Q: A tryptophan sits on a loop at this site on ribonuclease VapC, and a 69-residue minibinder is modelled against it.

The target's sequence is: MALRIVVDPNVWIAALITDKDDAATVLVARAVLAGDVTAVVSPHLLAELASVLARPKLRRWITPEDAAALVSDLTAIGEPHADPADPPARCRDPKDDYLVALAEAAGALLVTGDGDLLEMEGPKPPTVTPRGLLELLRP

The starting binder's sequence is: MEFESEEEFYKYFEALEENWEEYFKDFEDYDKVFFEILSIFEDGIITDEEFDEFLKVMRKVWKKLMKRQ

Folding the sequences together gives this model.
Amino acid sequence: MALRIVVDPNVWIAALITDKDDAATVLVARAVLAGDVTAVVSPHLLAELASVLARPKLRRWITPEDAAALVSDLTAIGEPHADPADPPARCRDPKDDYLVALAEAAGALLVTGDGDLLEMEGPKPPTVTPRGLLELLRP
Amino acid sequence: MEFESEEEFYKYFEALEENWEEYFKDFEDYDKVFFEILSIFEDGIITDEEFDEFLKVMRKVWKKLMKRQ
């Protein structure tokens, strides 16, 4: 049974910026693209990813070609899911509310490096770091 | 983690490189620091050149962590 995950856009950004091919973010990215885990995607998530990858400040490290290829690949291979309407205000940063709501609605594991998301209290989607995900994949 | 000034950020960089063993006990600490600095860069708090220096420091730390494995 393939594990279903929602990947925080910053995990993808980190994977593209690092030049270490065995960093946890890179290994998660490879697992998604190889089909070893299922990335749940939504219109909001894909649009946000496209937007953040297109930021001029990231262009020194992320080419437009690599950004477009990633968004295209995730659109093709990701499990589509609708964005929940009116996500509850739950995160310290409101821009992340949609991401938490998506993971919860999809019954998926949220993969993030954001301490605020990792440390949220109460009933939440299970939330792990990229390395935490890799450990779950190798029981 | 939140920095109030550019000077505080440079002190943090120096501490990471000089005292890497205490800051990076495992790869989870490495990932946490990387994400925190990426967020600060995206918010415009540090410059492109400062982020480049961060990446150089993290490359050195990564090599040291891999040796310990």

What kind of evidence is there for comparing edits to the binder?

A: Every structure and outcome here is a computed prediction, with no binding measurements behind it. Each step edits the current lead, meaning the best design so far, and is compared with it.

Q: Does the F51Q variant bind the target more tightly than the starting design?

A: No, predicted binding is weaker. F51, on binder helix 3, rests against the target's I17 and its loop tryptophan, W61. With glutamine there is no reliable placement of the binder, plausibly because a polar amide suits this hydrophobic patch poorly. F51 stays.

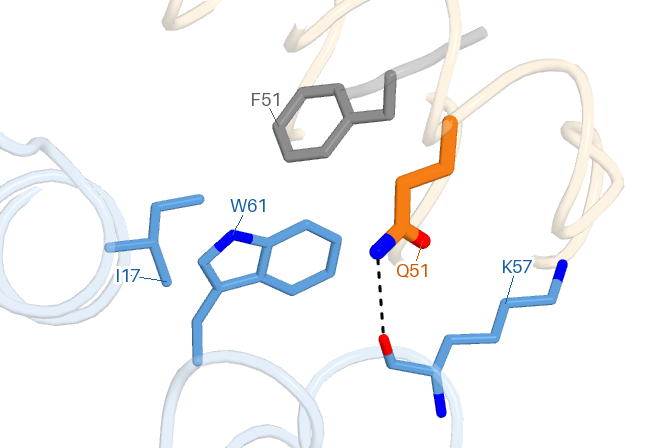
F51Q beside target I17, K57 and W61, with the old side chain gray, the new one orange and target residues blue. Only one of the repeated predictions is pictured each time, with dashes for its possible hydrogen bonds; the text follows the consensus of the predictions, so the two can differ.

Q: Would E42L strengthen the binder's grip?

A: Yes, it strengthens the modelled grip. On helix 2, E42 hydrogen-bonds to target N10, forms a salt bridge with R55 and has a backbone hydrogen bond to K57. Leucine instead packs against target V52 and L58, with a backbone bond to R55. Covering those hydrophobic side chains seems worth more than the polar pairings. E42L is carried forward.

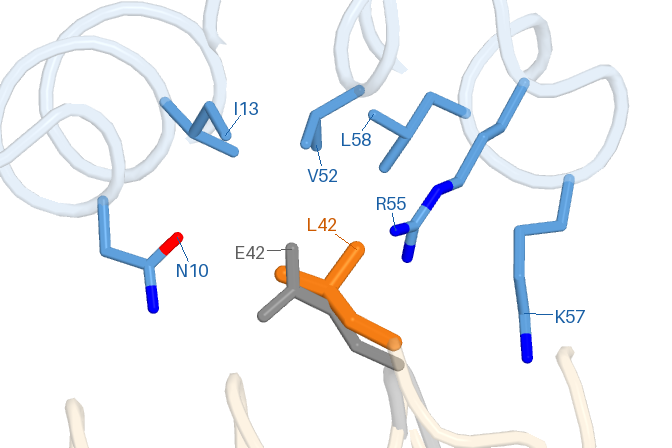
E42L among target N10, V52, R55, K57 and L58.

Q: Tighter or looser after F27M and F34M together?

A: Looser, by prediction. On helix 2, M27 keeps the phenylalanine's contact with target R131, but M34 loses the hold on target A14. Flexible methionines may pack less well than rigid rings, though neither edit can be blamed alone. Both are dropped.

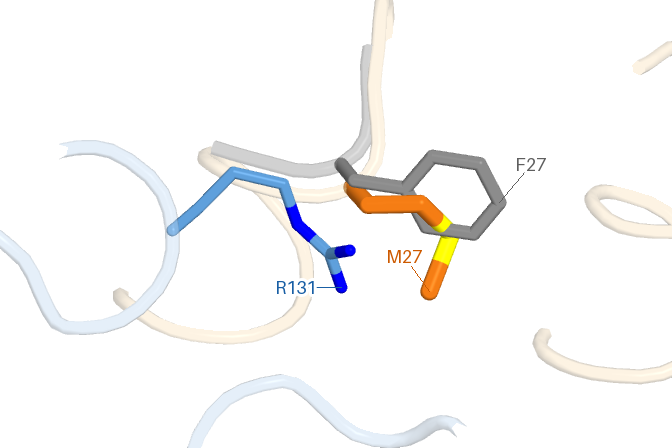
F27M next to target R131.

Q: Does F35V represent an improvement in binding?

A: No, a predicted regression. F35 reaches from helix 2 into a pocket formed by target N10, V11, A14, T25, G113 and P130. Valine touches only G113 and probably leaves much of that space empty. Contacts elsewhere shift in both directions, and F35 stays.

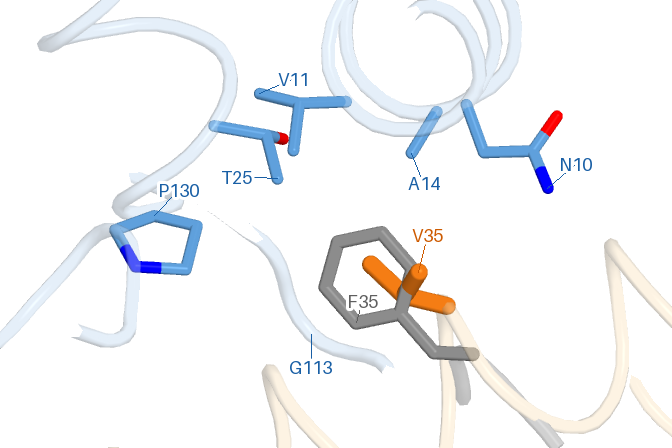
F35V with target N10, V11, A14, T25, G113 and P130.

Q: Is F35E an improvement over the current lead?

A: No, it is computed to be a setback. Glutamate touches target G113 and hydrogen-bonds to its backbone, but gives up the ring's other contacts. A charge is likely costly in such a largely nonpolar pocket, and the edit is dropped.

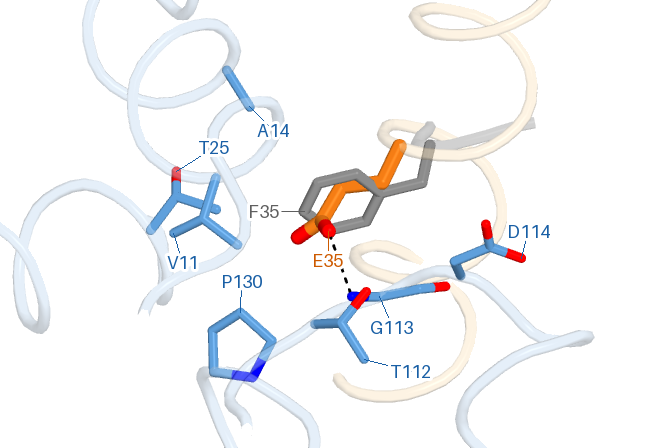
F35E with target V11, A14, T25, G113 and P130.

Q: Is the I46K version a better binder than the current lead?

A: No, it is expected to be far poorer. I46, in a binder loop, only grazes target K57, yet the lysine variant cannot be docked with confidence. The contacts don't explain this; perhaps isoleucine supports the turn between helices 2 and 3. I46 stays.

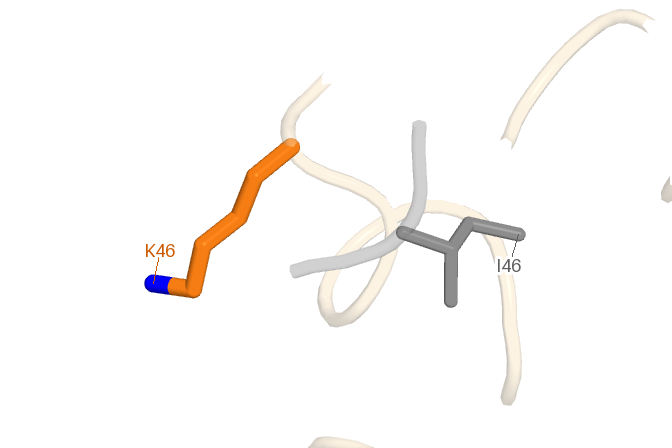
I46K laid onto the earlier design's pose, with no target residue near enough to draw.

Q: Does the D48K variant bind more tightly than the current lead?

A: No, modelled binding is weaker. D48, on helix 3, lies against target R60 and W61, whereas lysine merely brushes K57 and W61. Binder E28 also loses a hydrogen bond to target T129. The target's K57 and R60 probably repel another positive charge, and the edit is set aside.

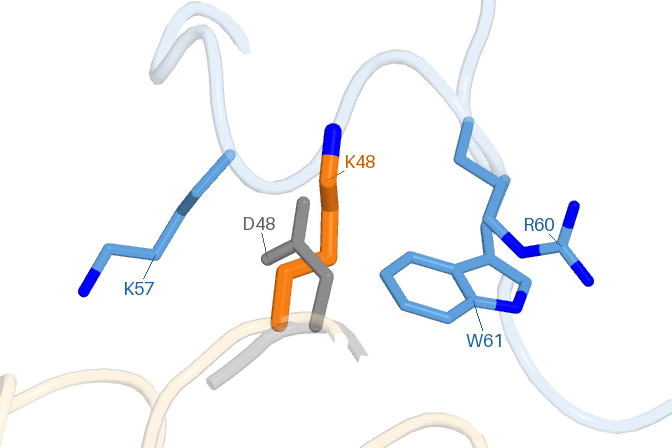
D48K near target K57, R60 and W61.

Q: Would W62Y strengthen the hold on the target?

A: No, predicted binding stays roughly where it is. The binder's W62, on helix 3, lies across the target loop at K20, D22 and A23. Tyrosine keeps the K20 contact and hydrogen-bonds to D22, which may offset its smaller ring. The current lead keeps W62.

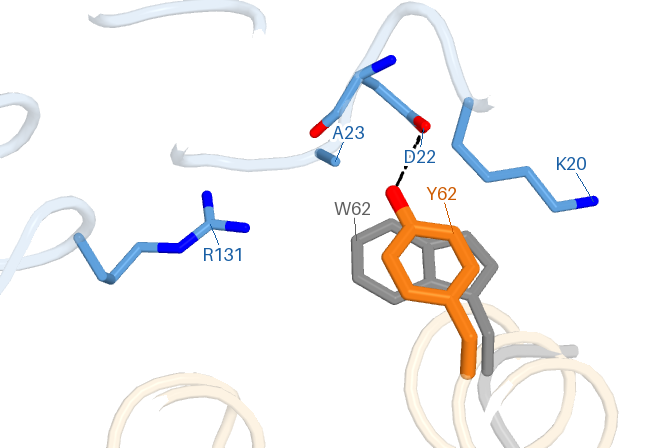
W62Y with target K20, D22, A23 and R131.

Q: Tighter or looser binding after L55I?

A: Looser, as modelled. L55, on helix 3, touches target I17 and W61, while isoleucine reaches only W61. Binder D48 also loses contact with target R60. Isoleucine is similarly hydrophobic but branches nearer the backbone, so shape appears to matter. L55 stays.

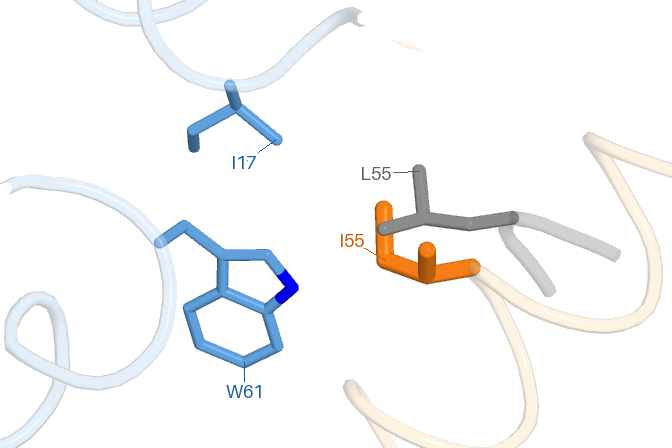
L55I beside target I17 and W61.

Q: Does M66K improve binding to the target?

A: Yes, a predicted improvement. M66, on helix 3, hardly reaches target D22, whereas lysine forms a salt bridge with it. A long, positively charged side chain seems a natural partner for this acidic loop residue. M66K joins E42L in the current lead.

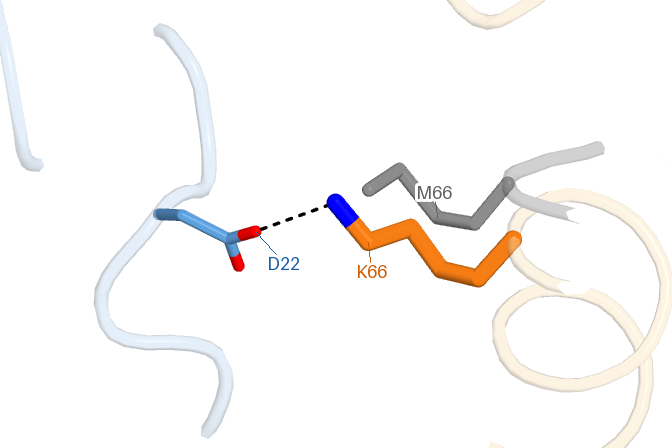
M66K next to target D22.

Q: Is F41Y an improvement over the current lead?

A: No, it loses ground in the prediction. On helix 2, either ring packs against target K57, and the backbone hydrogen bond to it persists. Tyrosine, however, loses target W61, although binder L42 gains target I13. The added hydroxyl may fit poorly beside the tryptophan. F41 stays.

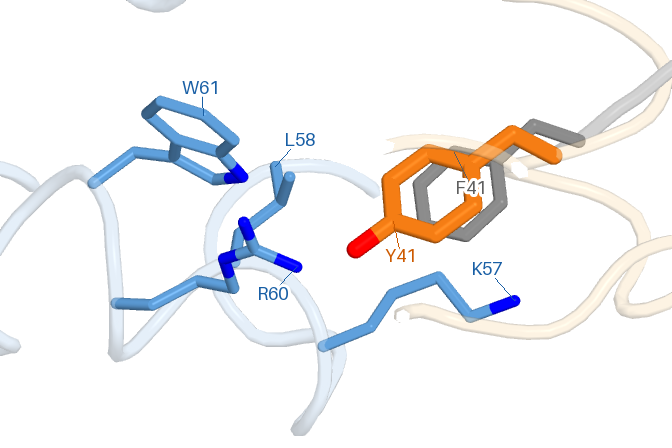
F41Y with target K57, L58, R60 and W61.

Q: Do F51L and L55Y together make a better binder?

A: No, a much poorer one is predicted. Both original helix 3 residues cover target I17 and W61, and the variant has no dependable bound arrangement. Shrinking one while enlarging the other may spoil their joint fit, but their effects can't be separated. Neither edit is kept.

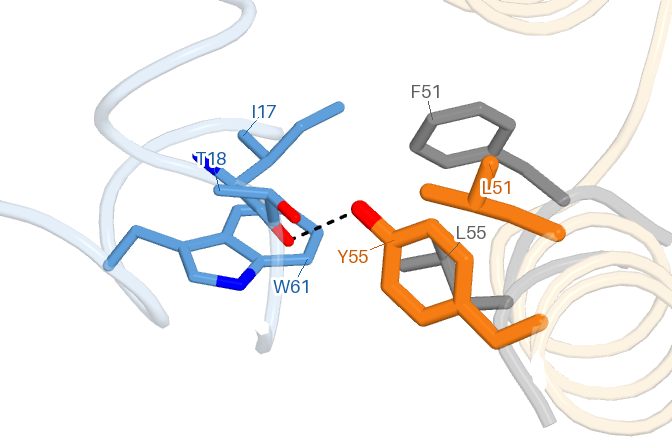
F51L and L55Y near target I17, T18 and W61.

Q: Does a variant with F51Y and D52P bind more tightly?

A: No, computed binding is far weaker. Beside F51, binder D52 forms a salt bridge with target R60 and both touches and hydrogen-bonds to W61. The variant's placement is too uncertain to assign contacts. Proline removes the charge and may distort helix 3, while tyrosine brings a hydroxyl to a hydrophobic patch. Either could be responsible, and both are dropped.

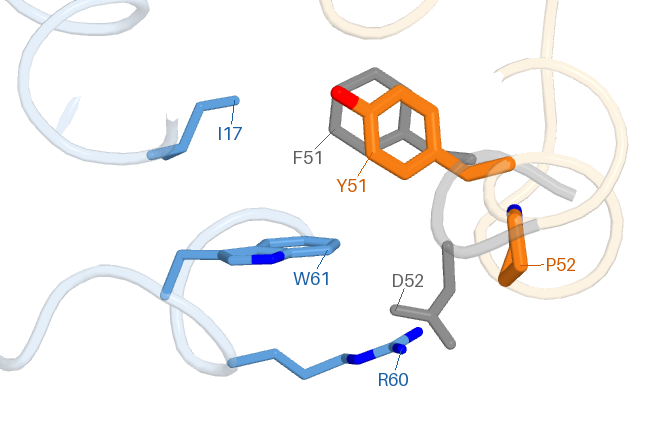
F51Y and D52P near target I17, R60 and W61.

Q: Would L42F strengthen the grip?

A: No, it greatly weakens the predicted grip. Phenylalanine keeps leucine's contacts with target V52 and L58 and adds packing against I13 and R55, but the backbone hydrogen bond to R55 disappears. The ring may be too bulky to let helix 2 seat properly, despite touching more. L42 stays.

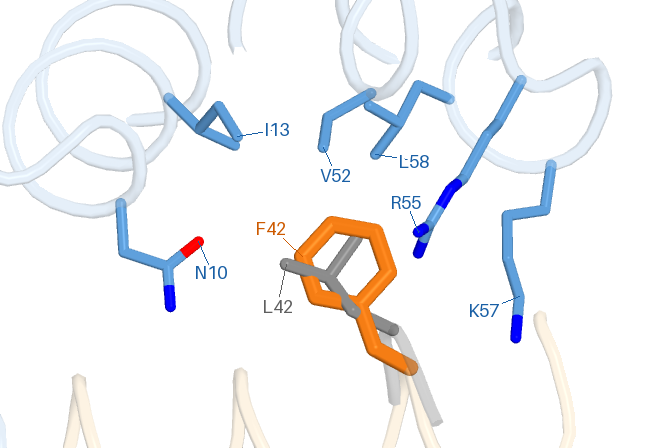
L42F among target I13, V52, R55 and L58.

Q: Tighter or looser after F35Y?

A: Much looser, by prediction. Tyrosine hydrogen-bonds to target D8 and touches N10 and D114, keeping V11 and G113 but leaving A14, T25 and P130. Binder E28 also loses target T129, and binder L55 loses target I17. The hydroxyl seems to draw the ring out of its hydrophobic seat. F35 stays.

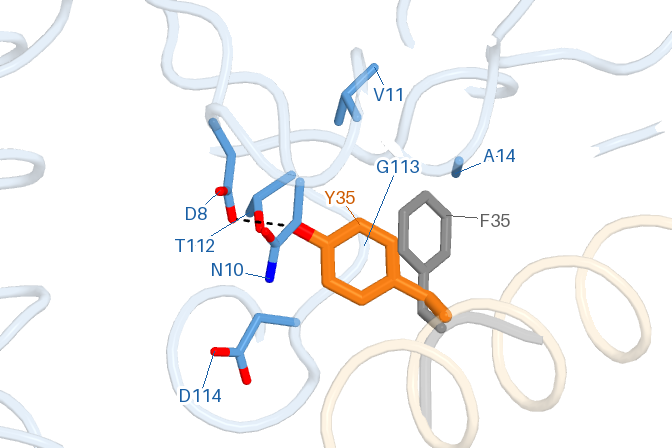
F35Y with target D8, N10, V11, A14, G113 and D114.

Q: Do F13L and D48E together represent an improvement?

A: Yes, a large predicted improvement. Position 13, on binder helix 1, makes no lasting target contact before or after. D48 touches target R60, while the longer glutamate reaches K57 too, and binder L42 gains a backbone hydrogen bond to K57. Extending an acid toward these basic residues plausibly helps, but F13L might act through the binder's fold, so neither gets sole credit. Both are carried forward.

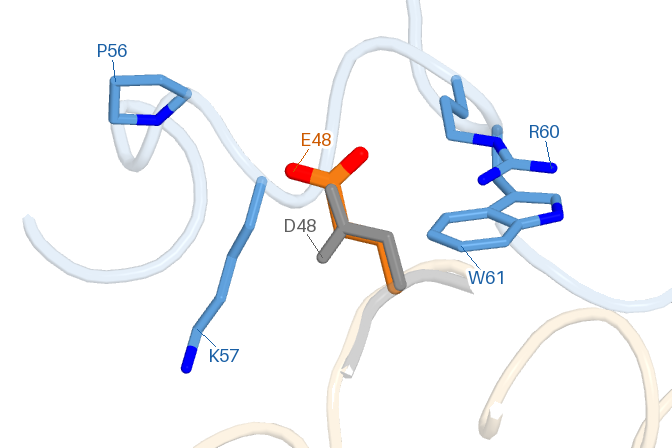
D48E with target P56, K57, R60 and W61.

Q: Is L38S with L42T an improvement over the current lead?

A: No, it is a large setback in modelled binding. On helix 2, L38 packs against target I13 and A14, whereas serine only skims A14 and I17. T42 keeps the backbone bond to target R55 but loses V52, L58 and the bond to K57. Binder F27 and E28 lose contacts too. Small polar side chains probably leave this hydrophobic stretch uncovered, though each edit's share is unknown. Neither is kept.

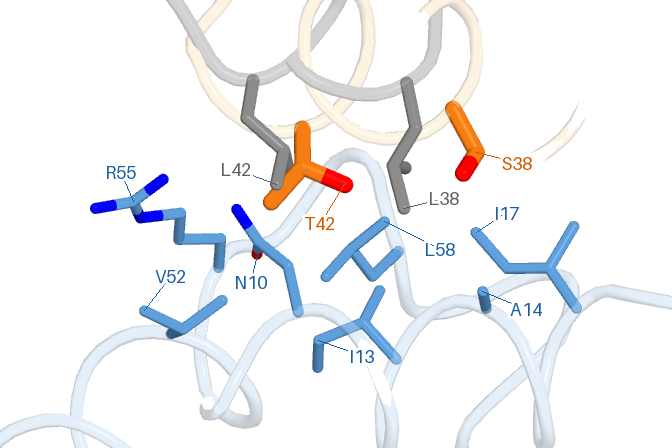
L38S and L42T with target I13, A14, I17, V52, R55 and L58.

Q: Which design ranks best overall?

A: The one carrying F13L, E42L, D48E and M66K. It is predicted to bind far better than the start, with a confidently modelled interface.

Its sequence is: MEFESEEEFYKYLEALEENWEEYFKDFEDYDKVFFEILSIFLDGIITEEEFDEFLKVMRKVWKKLKKRQ

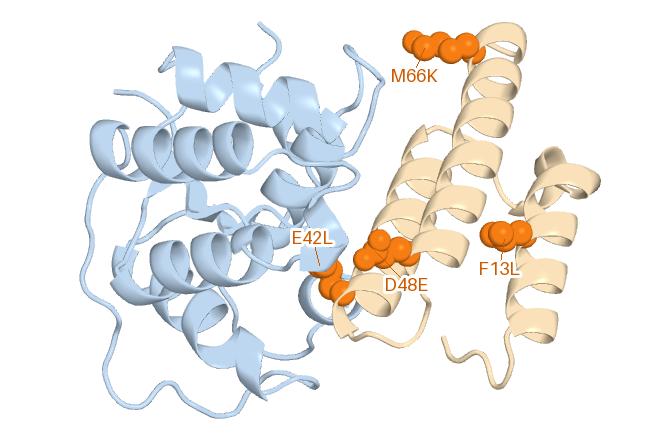
The whole final complex, with the target pale blue, the binder pale orange and side chains that differ from the start as orange spheres.

Q: What does this target want from a binder?

A: The predictions favor a closely fitted hydrophobic core on helices 2 and 3. Binder F35 fills the pocket around target V11, A14 and P130, and smaller, charged or hydroxyl-bearing replacements all fare worse. Binder F34 and L38 cover target A14, while position 42 prefers leucine to glutamate or phenylalanine against target V52 and L58. Binder F41, F51 and L55 gather around target W61, with the latter two also covering I17.

Around that core, they favor complementary charges. Binder E48, E49 and D52 face target R60, and binder D31 pairs with target R131, where F27 and E28 also rest. Binder R59 and K66 meet target D19 and D22 respectively. At binder position 62, tryptophan and tyrosine serve about equally.

They disfavor polar side chains in the core, changes to its size or branching, and lysine at binder positions 46 or 48. Proline in helix 3 is also suspect, though it appears only alongside another edit.